Nanobody design against an Oxalobacteraceae restriction endonuclease

The target was a restriction endonuclease from Oxalobacteraceae, possibly a single domain of it. The site spanned several helices and a neighbouring loop, and the binder was a 118-residue nanobody, numbered sequentially along its chain.

Target sequence: MSLKKLRQLRRQAFEKQNHLCYYCKLPMWEQDQQQFARGQGVPARLVKYGRCTAEHLVARKDGGRDLPENIVAACLWCNASRHRGRQHCAPDPTAYKTRVSQLVGQGIWHPVIASKLARALT

Starting nanobody: QVQLVESGGGLVQPGGSLRLSCVASGFTSSLYVDNWFRQAPGKEREFVAGVYSYNNYTYYADSVKGRFTVSRDDAKNTVYLQMNSLKPEDTGVYYCKRFDVRADEDLWGQGTQVTVSS

Modelled complex:
Amino acid sequence: MSLKKLRQLRRQAFEKQNHLCYYCKLPMWEQDQQQFARGQGVPARLVKYGRCTAEHLVARKDGGRDLPENIVAACLWCNASRHRGRQHCAPDPTAYKTRVSQLVGQGIWHPVIASKLARALT
Amino acid sequence: QVQLVESGGGLVQPGGSLRLSCVASGFTSSLYVDNWFRQAPGKEREFVAGVYSYNNYTYYADSVKGRFTVSRDDAKNTVYLQMNSLKPEDTGVYYCKRFDVRADEDLWGQGTQVTVSS
């Protein structure tokens, strides 16, 4: 499967998700990080964490395929955090989404994007 | 009950302009994202433009950048799509969609037909 197809699936998910991260619901960008940083008021050094990434709900090595039902758009922060730690075992995507939502509500998840949307969610 | 109603569609010649409106009624949340989508016959629905309610940040599909402008009027709970320099490729049914961030819920309008033909 080509990287072009994976990017297409990510873009489709990104559009369906209103340009918001599947997990934390914060805004994401795909290509123009400078425009995003200015428009969202995010410091240039931190804007990378809002980058839209392709997230496999079921990992490929666990049998996950590059299909619309298995690919969501997640910001770099949430994607990297889900896969950090245990090499072969990411948290269940539903449980992870619930935990991230809880932490966002407490104001302690994604401190690198300080936007009105992030504060409104807390 | 929350409803989105699109209007402003019609028949227009290439190079012409139209302004679409999407009026939201019964909606009480202040945290939402409005998007315009369009669907040509036999094709999948495609993203056109969007706007965030909390800071009015706008974003566009590459195919419409520089020609289309999305805007909001909070007092009327209305989102607009100004379409200039219209092309036959812009023909389709245009839908507004509002995502309520707190409810985690998409709401769709019924659509309005835009036809660009000489």

The target's loop offered polar N18, H19 and K25 alongside nonpolar L20 and P27. Its helices supplied E15 and K16, a stretch from Q35 to Q40, and a hydrophobic patch at L117, A120 and L121. The nanobody approached with all three CDR loops.

All structures and binding effects here were computed, and none was measured. A script chose the edits, and each round was built on, and compared with, the best design so far.

In round 1, with N35D+D104N, predicted binding got much worse. Binder N35 in CDR1 had hydrogen-bonded to target N18, and D104 in CDR3 had formed salt bridges with target K25 and K97. The variant could not be placed reliably. Removing a charge that faced lysines and adding one beside N18 could each have hurt.

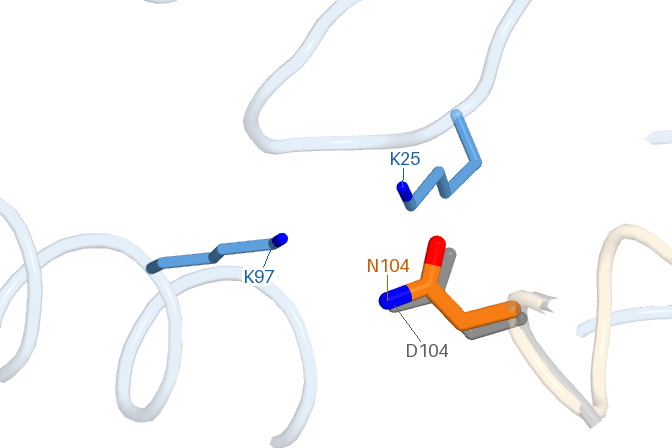
D104N near target K25 and K97, laid onto the earlier pose, with the old side chain gray, the new one orange and target residues blue. These views use one predicted model apiece and draw its polar contacts as dashes; some don't hold up in repeat predictions, and the text doesn't count them.

Round 2 tried D106L, a large downgrade to predicted binding. Binder D106 in CDR3 had hydrogen-bonded to target N18, and no dependable complex emerged without it. Leucine cannot hydrogen-bond through its side chain and may have been a poor fit for these polar surroundings.

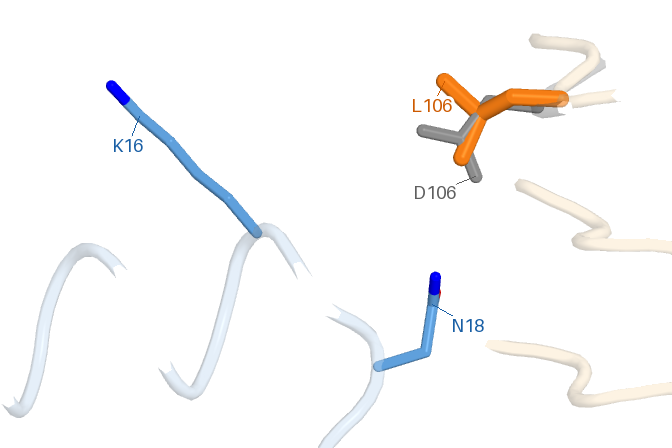
D106L near target K16 and N18, laid onto the earlier pose.

In round 3, Y52Q was predicted to enhance affinity. The CDR2 tyrosine had rested against target L20 and P27, whereas glutamine hydrogen-bonded to target Q40. A slimmer, flexible side chain perhaps fitted this space more easily than a ring. This variant became the best design so far.

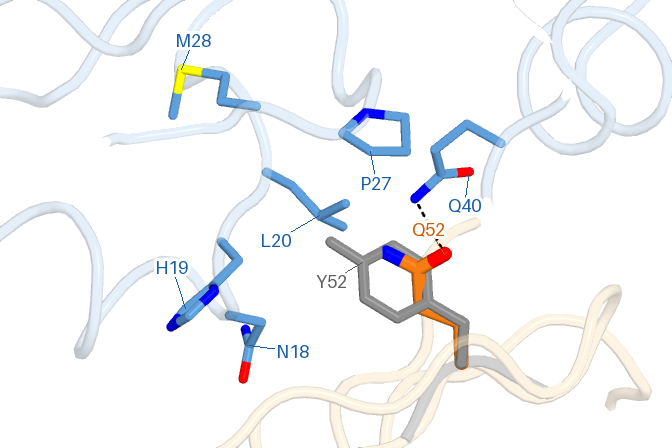
Y52Q with target N18, H19, L20, P27, M28 and Q40.

Round 4 introduced Y54F+Y57D, which greatly loosened modelled binding. In CDR2, Y54 had lain against target K116 and L117, and Y57 against target F36, G39 and Q40. The variant's position was uncertain. A short, charged aspartate seemed ill suited to covering that largely uncharged surface, although the pair did not isolate its effect.

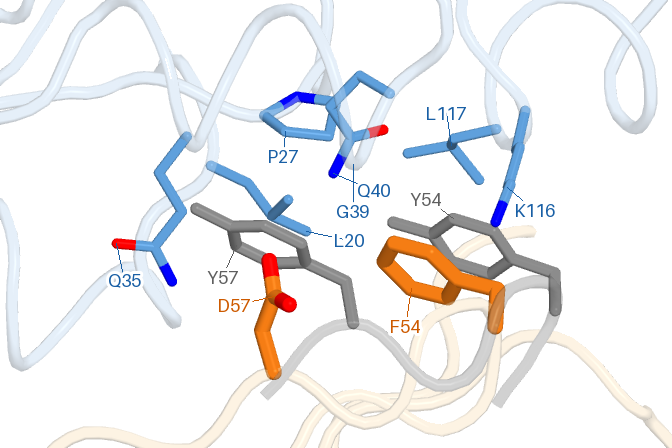
Y54F+Y57D with target L20, P27, Q35, G39, Q40, K116 and L117.

With Y54F+F99H in round 5, predicted binding got better. Binder F54 kept target L117 and traded K116 for P27, a nonpolar setting suited to a ring without a hydroxyl. In CDR3, F99 had touched target N18 and L20; histidine stayed against N18 and added a hydrogen bond to it. Binder Y57 also shifted from target Q40 toward Q35. Either edit could have supplied the gain, and both were carried forward.

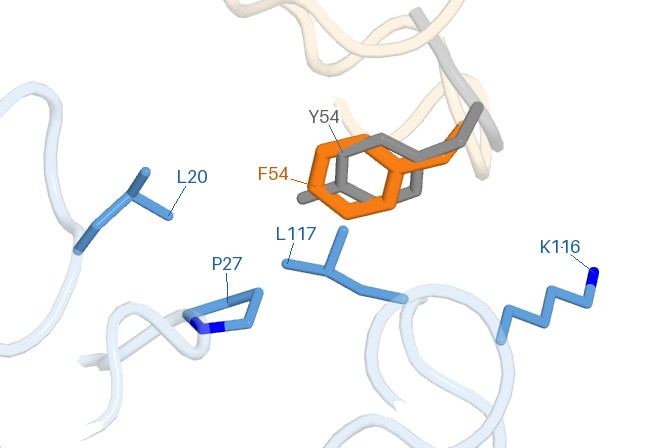
Y54F with target L20, P27, K116 and L117.

Round 6, F54S+V101I, was roughly neutral for predicted binding. Serine gave up the ring's contacts with target P27 and L117 and only grazed A120. In CDR3, isoleucine settled against target L20 and L121, which valine had scarcely reached. A gain may have offset a loss, or neither position mattered much. The edits were not kept.

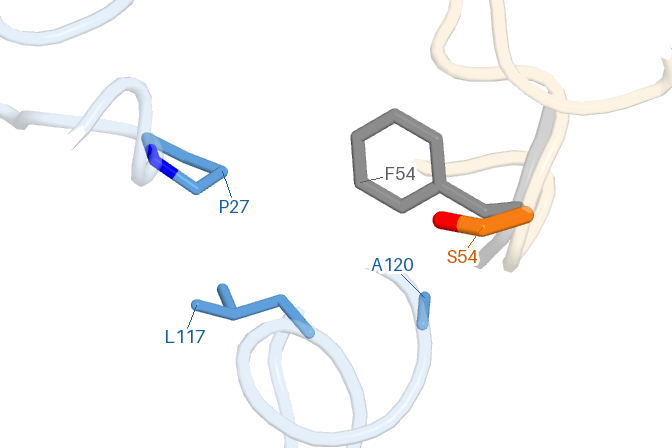
F54S with target P27, L117 and A120.

In round 7, Y57V+Y59S sharply reduced predicted affinity. Binder Y57 had covered target Q35, F36 and G39, and Y59, also in CDR2, had leaned on target H19. The nanobody adopted a different pose, with both new residues against target L121 and the serine hydrogen-bonded to its backbone. Losing both rings probably removed surfaces that had held the original orientation.

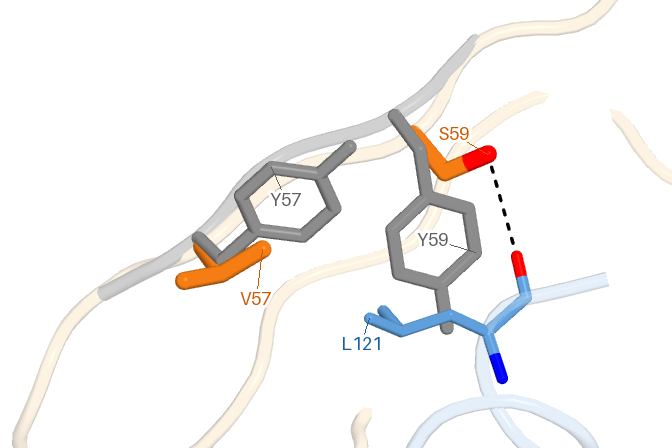
Y57V+Y59S with target L121, the old binder laid onto the new pose.

L31G+T58V, in round 8, loosened modelled binding considerably. Binder L31 in CDR1 had nestled against target L117 and A120, while glycine only brushed A120. Position 58 in CDR2 stayed at the fringe of target Q35, and binder D106 lost its hydrogen bond to target N18. Stripping leucine from the hydrophobic patch was the likelier cause, though it was not tested alone.

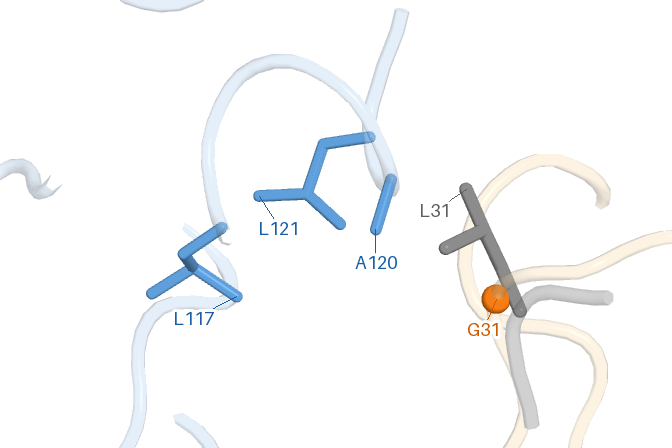
L31G with target L117, A120 and L121.

With N35D+D104S in round 9, predicted binding again got much worse, and the complex could not be modelled with confidence. Binder N35 had been bonded to target N18, and D104 paired with target K25. Like asparagine, serine cannot form a salt bridge, but N35D accompanied both replacements, so the blame could not be assigned.

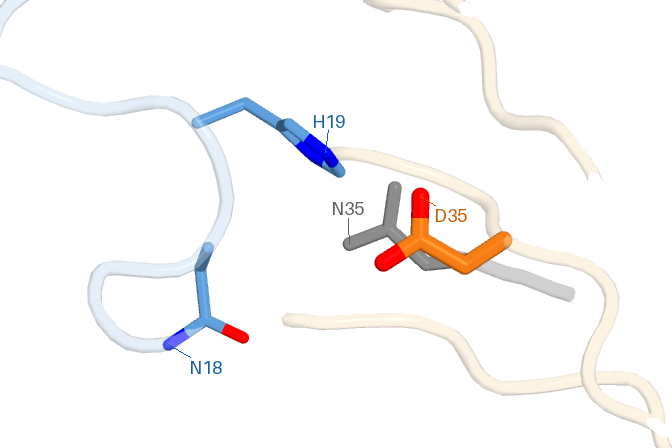
N35D with target N18 and H19.

Round 10 tried Y59F alone, a large downgrade in predicted binding. Binder Y59 had sat against target H19, and the variant found no reliable placement. Only a hydroxyl was removed, and it had shown no hydrogen bond to the target, so the contacts did not explain the result.

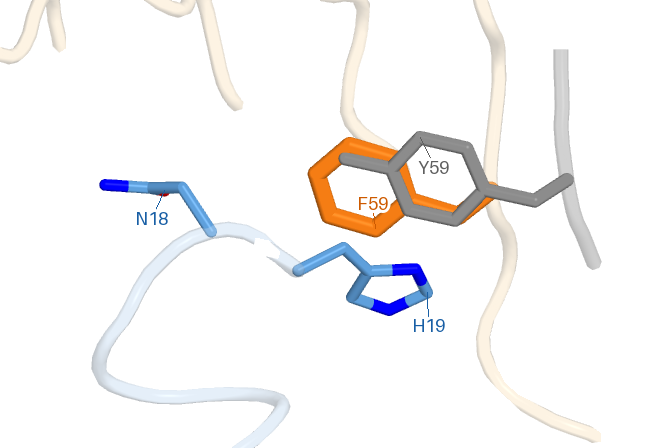
Y59F with target N18 and H19.

In round 11, Y57F was about neutral for predicted affinity. Phenylalanine covered target Q35, F36 and G39 just as tyrosine had, suggesting that the ring did the work and the hydroxyl was dispensable. The best design so far kept Y57.

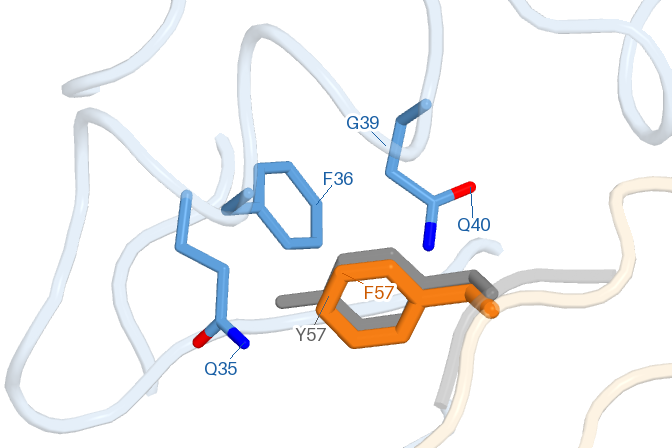
Y57F with target Q35, F36, G39 and Q40.

Round 12 brought in Q52M+Y59N, which greatly weakened modelled binding. Binder Q52 had touched target P27 and hydrogen-bonded to Q40, while Y59 had met target H19. No trustworthy pose remained. The pair removed both a polar amide and an aromatic ring, and this round could not distinguish the two losses.

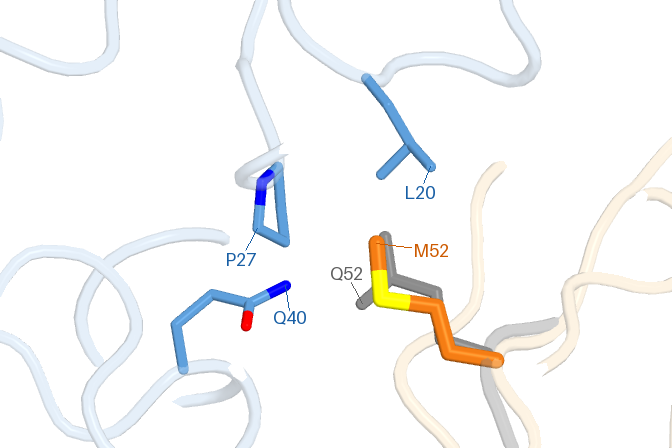
Q52M near target L20, P27 and Q40, laid onto the earlier pose.

With Q52M+Y59F in round 13, predicted binding got better, and both edits were carried forward. Methionine kept the contact with target P27 without the bond to Q40, and F59 stayed against target H19. Binder V33 gained target L20, Y57 moved from target Q35 to Q40, and D106 let go of target N18.

The only difference from round 12 was phenylalanine in place of asparagine, which pointed to a need for a ring at position 59. Yet Y59F had fared badly beside Q52, so its effect depended on position 52. Flexible, nonpolar methionine may have let CDR2 seat differently against the proline.

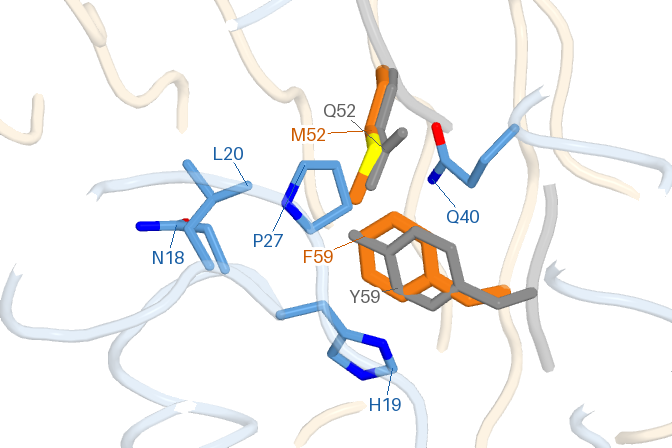
Q52M+Y59F with target N18, H19, L20, P27 and Q40.

Round 14, L31I+Y57Q, was a steep downgrade to predicted binding, leaving the pose unresolved. Binder L31 had fitted against target L117, A120 and L121, and Y57 against target F36, G39 and Q40. Isoleucine branches closer to the backbone than leucine, and glutamine lacks a broad ring, so either might have spoiled the fit.

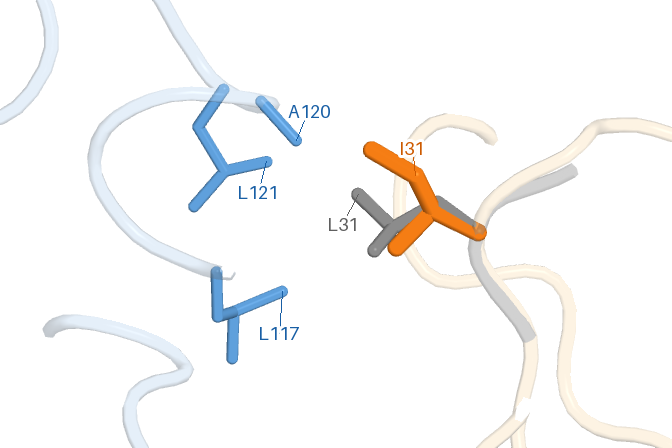
L31I near target L117, A120 and L121, laid onto the earlier pose.

In round 15, F54V left predicted affinity about the same. Valine lost the ring's contacts with target P27 and L117 and merely skimmed A120. Together with round 6, this suggested that those contacts contributed little. F54 remained in the best design so far.

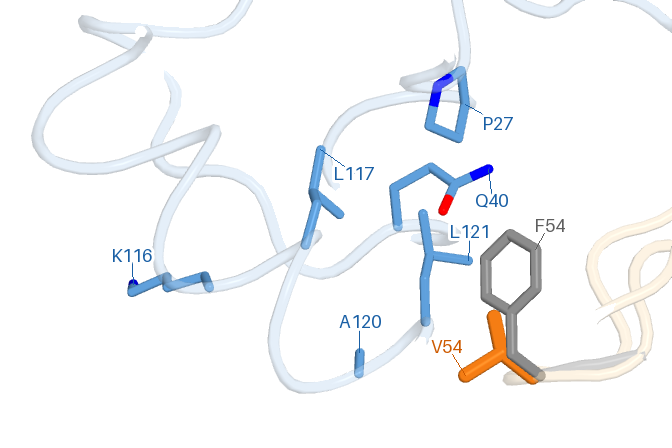
F54V with target P27, Q40, K116, L117, A120 and L121.

V33I+M52F, in round 16, loosened modelled binding by a wide margin. In CDR1, I33 touched target N18 and L20 as valine had, and binder F52 reached target Q40 as well as P27. Elsewhere, binder L31 lost target L121, F54 lost target P27, and binder K97 lost its hydrogen bond to the backbone of target K16. The added bulk at either position may have pushed neighbouring residues off the surface.

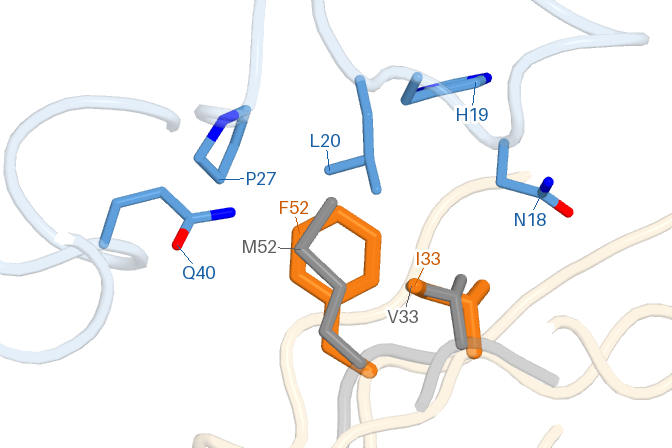
V33I+M52F with target N18, H19, L20, P27 and Q40.

With H99S in round 17, predicted binding got far worse. Binder H99 had both pressed against target N18 and hydrogen-bonded to it, and the variant could not be positioned with confidence. Serine was probably too short to fill the space. Since phenylalanine had also supported a modelled complex, size seemed to matter here beyond the ability to hydrogen-bond.

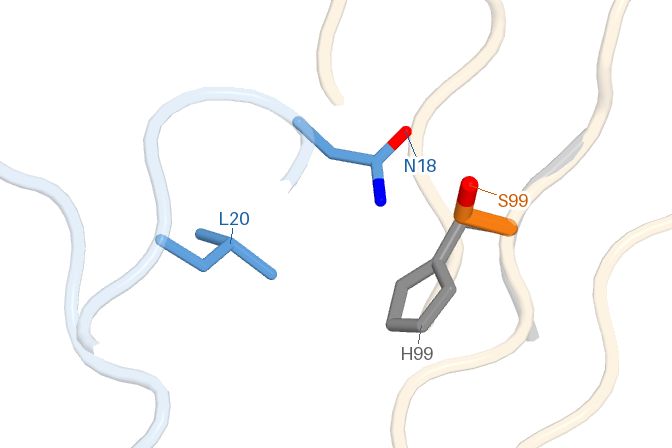
H99S near target N18 and L20, laid onto the earlier pose.

Round 18 tried Y57R, a large downgrade to predicted binding. Binder Y57 had lain across target F36, G39 and Q40, and arginine yielded no dependable pose. A flexible, charged chain was probably a poor substitute for an aromatic face, in keeping with the other nonaromatic replacements here.

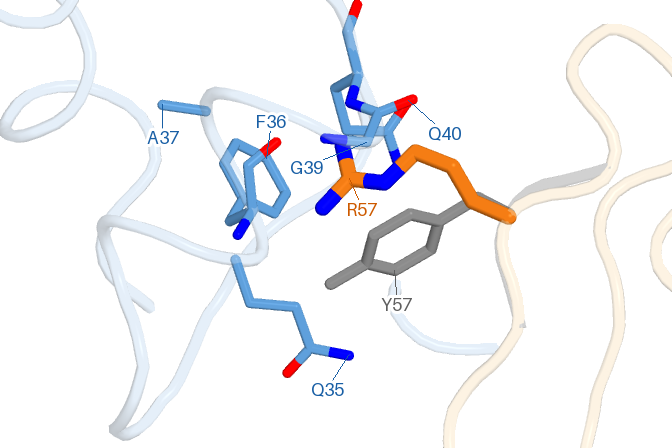
Y57R near target Q35, F36, A37, G39 and Q40, laid onto the earlier pose.

The best design overall came from round 13 and differed from the start by Y52M+Y54F+Y59F+F99H. Its predicted binding was far better than the starting nanobody's, and its interface was modelled with confidence.

Final nanobody: QVQLVESGGGLVQPGGSLRLSCVASGFTSSLYVDNWFRQAPGKEREFVAGVMSFNNYTFYADSVKGRFTVSRDDAKNTVYLQMNSLKPEDTGVYYCKRHDVRADEDLWGQGTQVTVSS

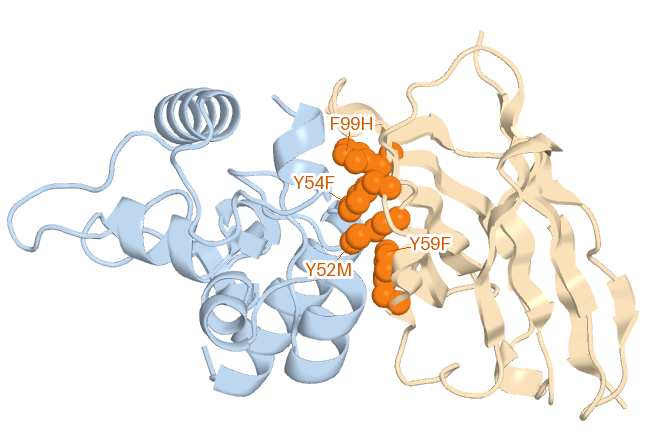
The final complex, with the target pale blue, the binder pale orange and side chains that differ from the start as orange spheres.

The predictions favored a binder that surrounded target N18 with hydrogen-bonding partners, here N35, K97 and H99, with V33 alongside against target L20. They favored aromatic rings at binder position 57, over target F36, G39 and Q40, and at position 59, against target H19. Tyrosine and phenylalanine served about equally at 57, whereas phenylalanine at 59 was favored only together with methionine at 52, beside target P27. Position 54 tolerated smaller side chains.

The favored design also kept binder L31 on the target's L117, A120 and L121 patch and acidic D104 facing target K25 and K97, though both were only ever edited in pairs. Binder N55 hydrogen-bonded to target Q40 and R102 to the backbone of target A120, and neither was varied. The predictions argued against nonaromatic residues at 57 or 59, serine at 99, leucine at 106, enlarging 33 and 52 together, and combining an acid at 35 with loss of the acid at 104.